The target is a DUF2867 domain-containing protein from Pseudomonadota. Its binding site centers on a loop and the strand that follows it, flanked by helices, and offers both hydrophobic side chains and exposed backbone groups. The binder is a 118-residue nanobody (VHH). All structures and outcomes described here are computed, and none has been measured in an experiment.

Target sequence: MMKVIAAELPSHSALLKRVGALDFLDCYRVESVLEPRQAADIITDFPLWARSLIYVRNAITSPFGLSKNGPIAEDKVGFFPVESDSDSELIAGFNDKHLDFRVSVMSHQGHVYLATWVHPNNMAGTLYLNAILPFHIVIARNALMRVGSHCSRVRHEHLGKEKRS

Starting nanobody sequence: QVQLQESGGGLVQAGGSLRLSCAASAALSSIGNVGWYRQAPGKERAAAAAAVGGVSKPAADSVKGRFTISRDNAKNTVYLQMNSLKPEDTAVYYCAAQVRVPYFEGYWGQGTQVTVSS

Structure prediction before any mutation:
Amino acid sequence: MMKVIAAELPSHSALLKRVGALDFLDCYRVESVLEPRQAADIITDFPLWARSLIYVRNAITSPFGLSKNGPIAEDKVGFFPVESDSDSELIAGFNDKHLDFRVSVMSHQGHVYLATWVHPNNMAGTLYLNAILPFHIVIARNALMRVGSHCSRVRHEHLGKEKRS
Amino acid sequence: QVQLQESGGGLVQAGGSLRLSCAASAALSSIGNVGWYRQAPGKERAAAAAAVGGVSKPAADSVKGRFTISRDNAKNTVYLQMNSLKPEDTAVYYCAAQVRVPYFEGYWGQGTQVTVSS
């Protein structure tokens, strides 16, 4: 079953060290056995319609002086510099003058979790966060649906190959 | 609009305990993360404890094991239990909460003074 549902951030997440009481935090999960890096690659491989939403988001944020491409980094998933990459959790993101953010991709008990943390540094960051929030929800939930479907698609391909042989 | 009102501050001797309360004007179920911040004279406001994602956590190692945050949704109240108080804990303590509906927005209380004497 590939339902994406809202979830609590797992208590062992390294992201928890960063999150304050006034910060934005959400978390979603989907049934999947993928490792964090595999899932993160799927999550950041946006379909065309999601790329269009990102272009709209970037156009809205351009007057705020936010970076459209993210900082230069040796290791990235999509635009996001990787901060840490372990067997159970990958954390990526960066700090900006208006807001700091990280995404966490976790494998835990047969599920993949996607959590997003944002700390607005000023009123402009808070306004930006509120402006992009509906886009974020749609993109994040779709990304996890693709993670869940990847597991299901792999199972179908494996079963089909066995039947042919 | 959410209003937060702190109480329970005061003067306490080193090694003592104090329990701060924060009454919220809205149901805590509509409030996401809650926490306590403190500001010592001449310093920036810093986190003291937080309840985030269903997990209570101390903000720093210096208060670990001494400060415990809890919430009582039935009373719309957030608590900070402070044990083994030290003079460096002297500060104004602020209750803070974010509201998740209709907008992401943060709220602060007015603050309550805690003074720990030697």

Residues are numbered sequentially along each chain, not by an antibody numbering scheme. In the starting model, the binder's N33 (CDR1) and Y37 (framework) hydrogen bond to the backbone of the target's D23 and A21, respectively. Binder residues V52, V55 and K57 in CDR2 cover the target's S11, L16 and V19, while A96 (CDR3) and W108 (framework) rest against its L22. The binder's F104 (CDR3) lies on target residues D23, F24 and L129. Each step makes one mutation in the best design so far and is compared with that design.

In step 1, the CDR3 mutation R100F is predicted to impair binding. The arginine has no consistent contact with the target, yet with phenylalanine in its place the complex cannot be modelled with confidence. The contacts do not explain this result, and R100 is kept.

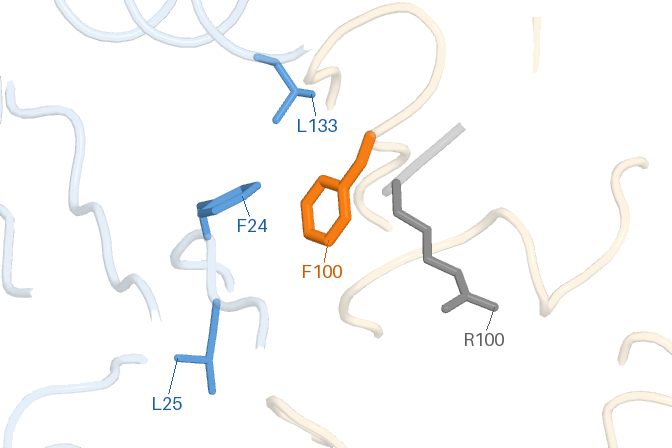
R100F near target residues F24, L25 and L133, with the old side chain in gray, the new one in orange and the target's residues in blue. The close-ups each come from a single predicted structure, whose polar contacts are dashed; only those that persist from model to model count as bonds in the text.

Step 2 introduces G106Q in CDR3, which is expected to enhance affinity. The glycine only grazes the target's L22, whereas the glutamine lies against that leucine and hydrogen bonds to its backbone. The binder's Y37 also comes into contact with L22, and its F104 reaches the target's P120. Glutamine probably suits this spot because its methylene groups can cover a hydrophobic side chain while its amide pairs with the main chain. The mutation is carried forward.

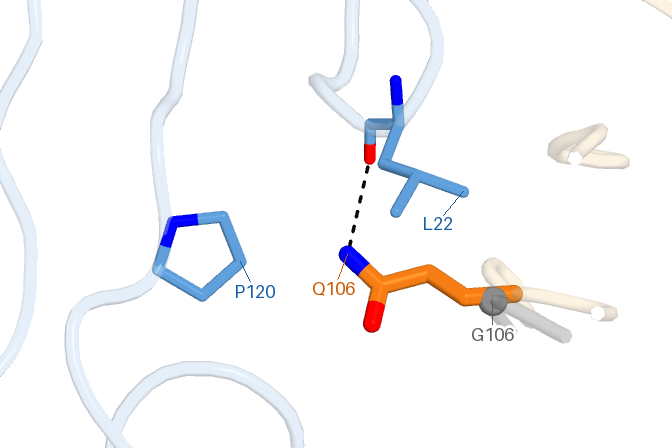
G106Q with target residues L22 and P120.

Q106N, in step 3, is strongly disfavored by the calculation. The glutamine's packing and hydrogen bond with the target's L22 give way to a model with no reliable binding arrangement. Asparagine has the same amide on a chain one methylene shorter, which suggests that side-chain length matters here. Q106 stays.

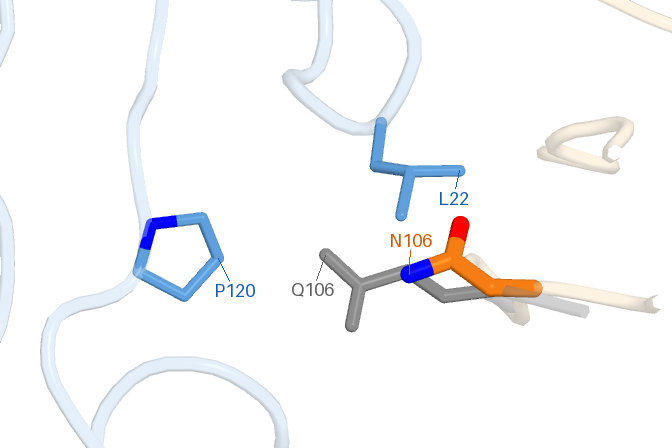
Q106N with target residues L22 and P120.

Step 4 applies R100F to the design containing Q106, and it is computed to be highly unfavorable. In this background the arginine lies against the target's F24 and hydrogen bonds to the backbone of L25. The phenylalanine variant again has no dependable placement on the target. An aromatic ring cannot donate the hydrogen bonds that a guanidinium group can, which may contribute, although step 1 shows a penalty even where the arginine has no persistent contact. The mutation is discarded.

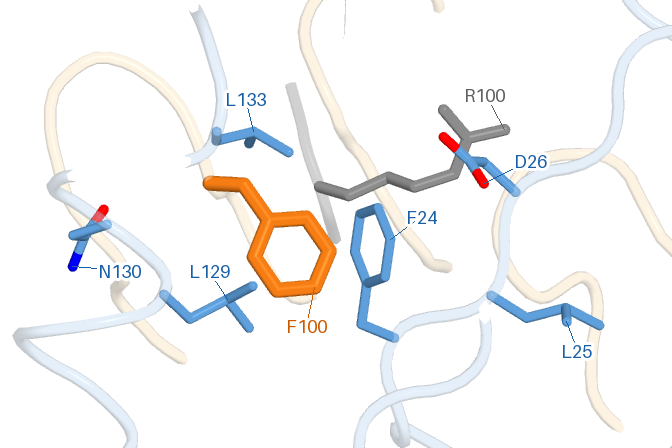
R100F with target residues F24, L25, D26, L129, N130 and L133.

In step 5, F104M in CDR3 is expected to reduce affinity sharply. The phenylalanine sits among the target's D23, F24, P120, T126 and L129, and its backbone hydrogen bonds to N130. With methionine, the binder's position becomes uncertain. Both residues are hydrophobic, so this patch appears to need the broad, rigid face of a ring, which a slender and flexible chain does not supply. F104 is retained.

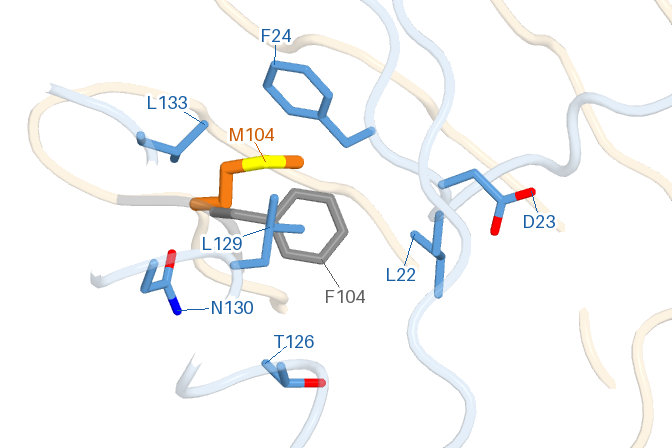
F104M with target residues L22, D23, F24, T126, L129, N130 and L133.

The CDR1 mutation N33Q, in step 6, is predicted to be neutral. Like the asparagine, the glutamine touches the target's A21 and hydrogen bonds to the backbone of D23, and it also extends to L25. The position seems to accept either amide length, with no evident return on the added contact. The best design so far keeps N33.

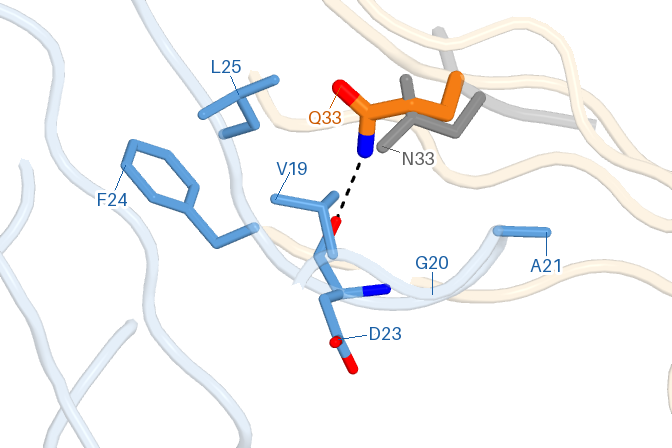
N33Q with target residues V19, G20, A21, D23, F24 and L25.

Step 7 makes V52I in CDR2, and binding is predicted to improve. Valine and isoleucine both rest on the target's L16 and V19. Elsewhere, the binder's Q98 gains a hydrogen bond to the backbone of the target's D23. Isoleucine keeps the β-branched shape of valine and adds a carbon, so it may fill this hydrophobic patch more completely, though its unchanged partners leave that unconfirmed. I52 joins Q106 in the best design so far.

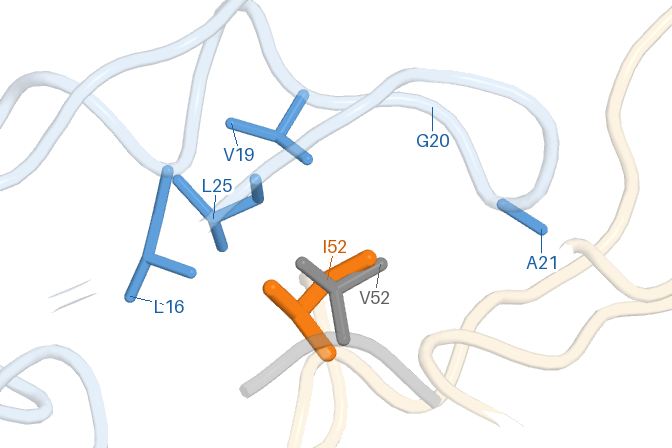
V52I with target residues L16, V19, G20, A21 and L25.

With I52 in place, R100F in step 8 is predicted to be strongly deleterious. The arginine now contacts the target's D26 as well as F24, and it hydrogen bonds to the backbone of L25. The phenylalanine variant once more yields no trustworthy model of the complex. A flexible, positively charged side chain plausibly suits a strand that presents an aspartate and exposed backbone better than a nonpolar ring does. R100 remains.

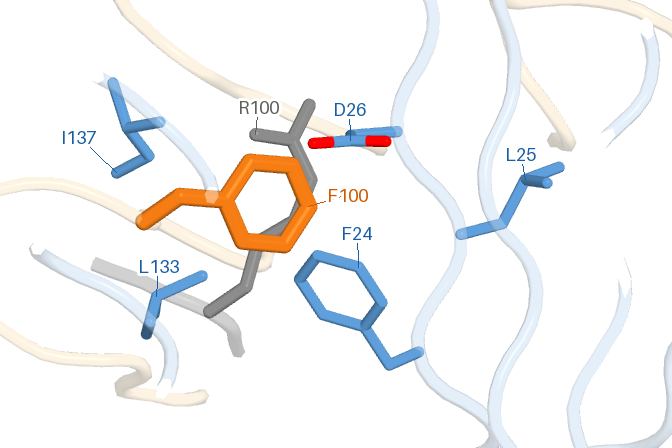
R100F with target residues F24, L25, D26, L133 and I137.

Step 9 tests Q106N in the I52 background, where it is computed to be unfavorable. This time the asparagine keeps both the packing on the target's L22 and the hydrogen bond to its backbone, but the binder's Q98 loses contact with that leucine. The shorter amide can therefore reach L22, perhaps at the cost of a poorer fit around it. The penalty is smaller than in step 3 but points the same way, and Q106 is kept.

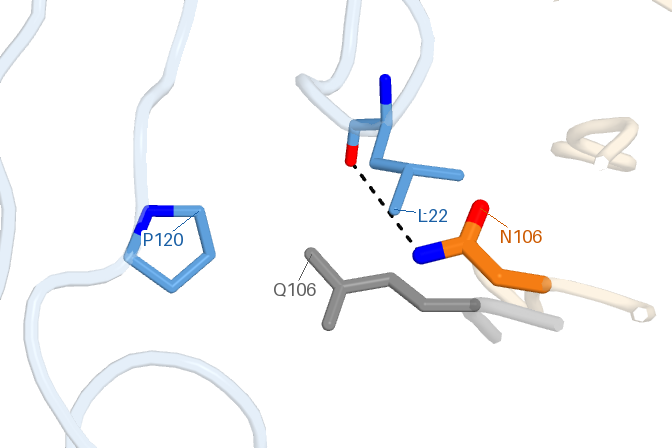
Q106N with target residues L22 and P120.

In step 10, Q98A in CDR3 is favored by the calculation. The glutamine touches the target's L22 and hydrogen bonds to the backbone of D23, while the alanine keeps only the L22 contact. The contacts alone do not account for the gain. One possibility is that the hydrogen bond does not repay the cost of confining a long polar side chain in the interface. The result also casts doubt on that bond as the source of the improvement in step 7. A98 is carried forward with I52 and Q106.

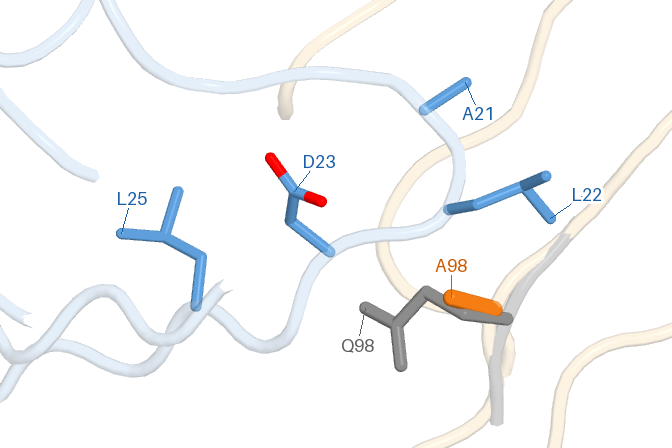
Q98A with target residues A21, L22, D23 and L25.

G35Q in CDR1, the mutation in step 11, is predicted to impair binding severely. The glycine makes only marginal contact with the target's A21. The glutamine presses against it, and the binder's I52 now touches it too. However, the binder's V55 loses the target's L16, and F104 loses P120. Losses on both flanks of the site suggest that added bulk at the center shifts the binder out of its seat, so the room left by glycine is probably useful. G35 stays.

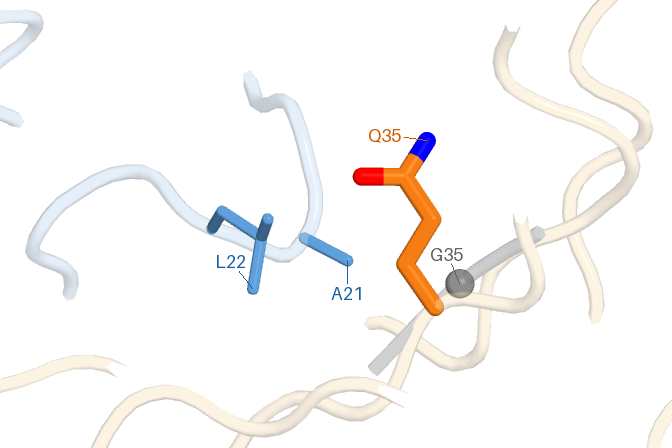
G35Q with target residues A21 and L22.

Step 12 makes Y103F in CDR3, with essentially no change in predicted affinity. Either ring lies against the target's N130, and in the variant the binder's I52 also touches the target's G20. The tyrosine hydroxyl appears to contribute little. The mutation is not adopted.

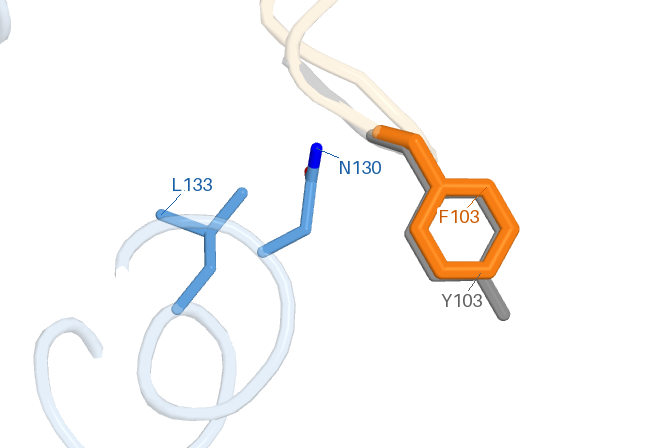
Y103F with target residues N130 and L133.

In step 13, N33V is computed to be very unfavorable. The valine contacts the target's V19, A21 and L25 but lacks the asparagine's hydrogen bond to the backbone of D23. Other contacts appear as well: the binder's Y37 meets the target's A21, F104 meets T126, and K57 hydrogen bonds to the backbone of K17. These additions do not compensate, possibly because a nonpolar side chain leaves the D23 backbone without its partner. N33 is retained.

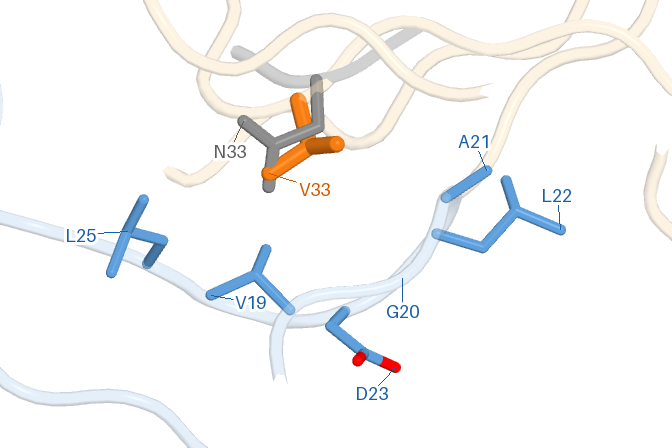
N33V with target residues V19, G20, A21, L22, D23 and L25.

A large drop in affinity is expected for N33Y in step 14. The tyrosine touches only the target's L25, giving up both the A21 contact and the hydrogen bond to D23. The binder's V55 also comes away from the target's S11 and L16, suggesting that the ring is too bulky. Among the residues tried at position 33, those that keep the hydrogen bond are tolerated and those that lose it are not. The asparagine stays.

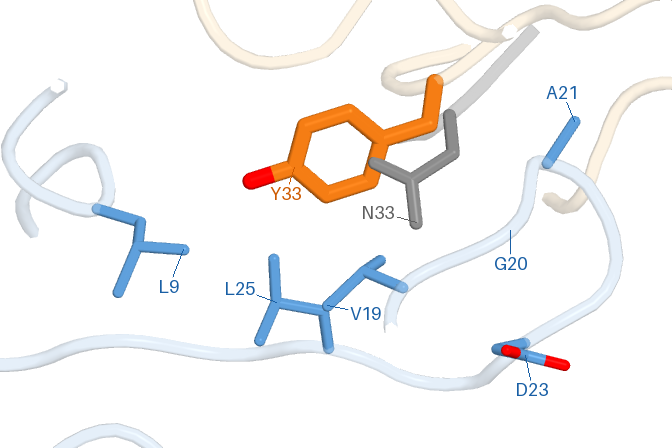
N33Y with target residues L9, V19, G20, A21, D23 and L25.

V55T in CDR2, made in step 15, is predicted to leave binding about the same. Threonine resembles valine in size and shape and keeps its contacts with the target's S11 and L16, while the binder's K57 gains a hydrogen bond to the backbone of the target's K17. Shape may matter more than polarity at this position. V55 is kept.

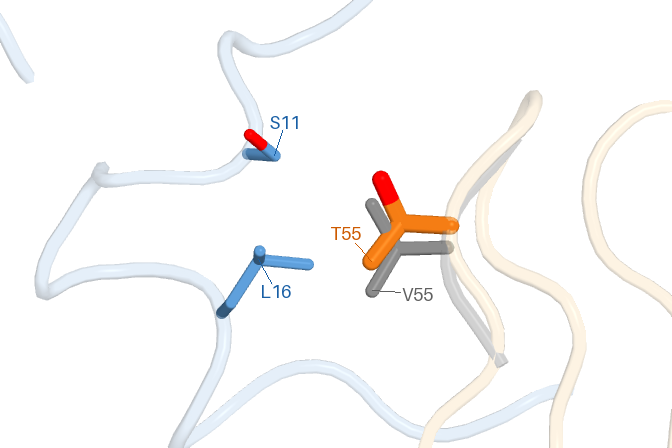
V55T with target residues S11 and L16.

The best design overall combines V52I, Q98A and G106Q. It is predicted to bind far better than the starting nanobody, although confidence in its modelled interface is only moderate.

Final nanobody sequence: QVQLQESGGGLVQAGGSLRLSCAASAALSSIGNVGWYRQAPGKERAAAAAAIGGVSKPAADSVKGRFTISRDNAKNTVYLQMNSLKPEDTAVYYCAAAVRVPYFEQYWGQGTQVTVSS

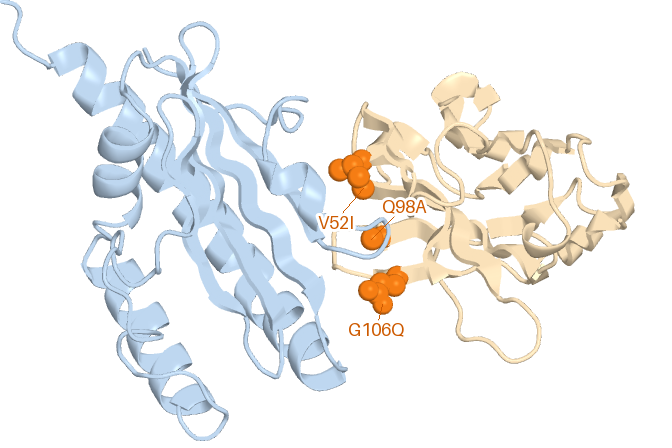
The whole final complex, with the target in pale blue, the binder in pale orange and the side chains that differ from the start as orange spheres.

Against this target, the predictions favor a binder that surrounds the target's L22 and pairs with the nearby backbone. Binder residues Y37, A96, A98, Q106 and W108 enclose that leucine, with a small side chain preferred at 98 and glutamine preferred to glycine or asparagine at 106. Position 33 calls for an amide that can hydrogen bond to the backbone of the target's D23. On one flank, isoleucine at 52 is favored over valine for covering the target's L16 and V19, whose backbone is engaged by the binder's K57, and either valine or threonine serves at 55. On the other, the models favor phenylalanine at 104 against the target's F24, P120 and L129, and arginine at 100 beside its F24 and D26, with tyrosine or phenylalanine acceptable at 103. The predictions argue against replacing G35 with a bulky residue such as glutamine, placing valine or tyrosine at 33, putting phenylalanine at 100, or exchanging the ring at 104 for methionine. They also show that added contacts do not by themselves make a better design.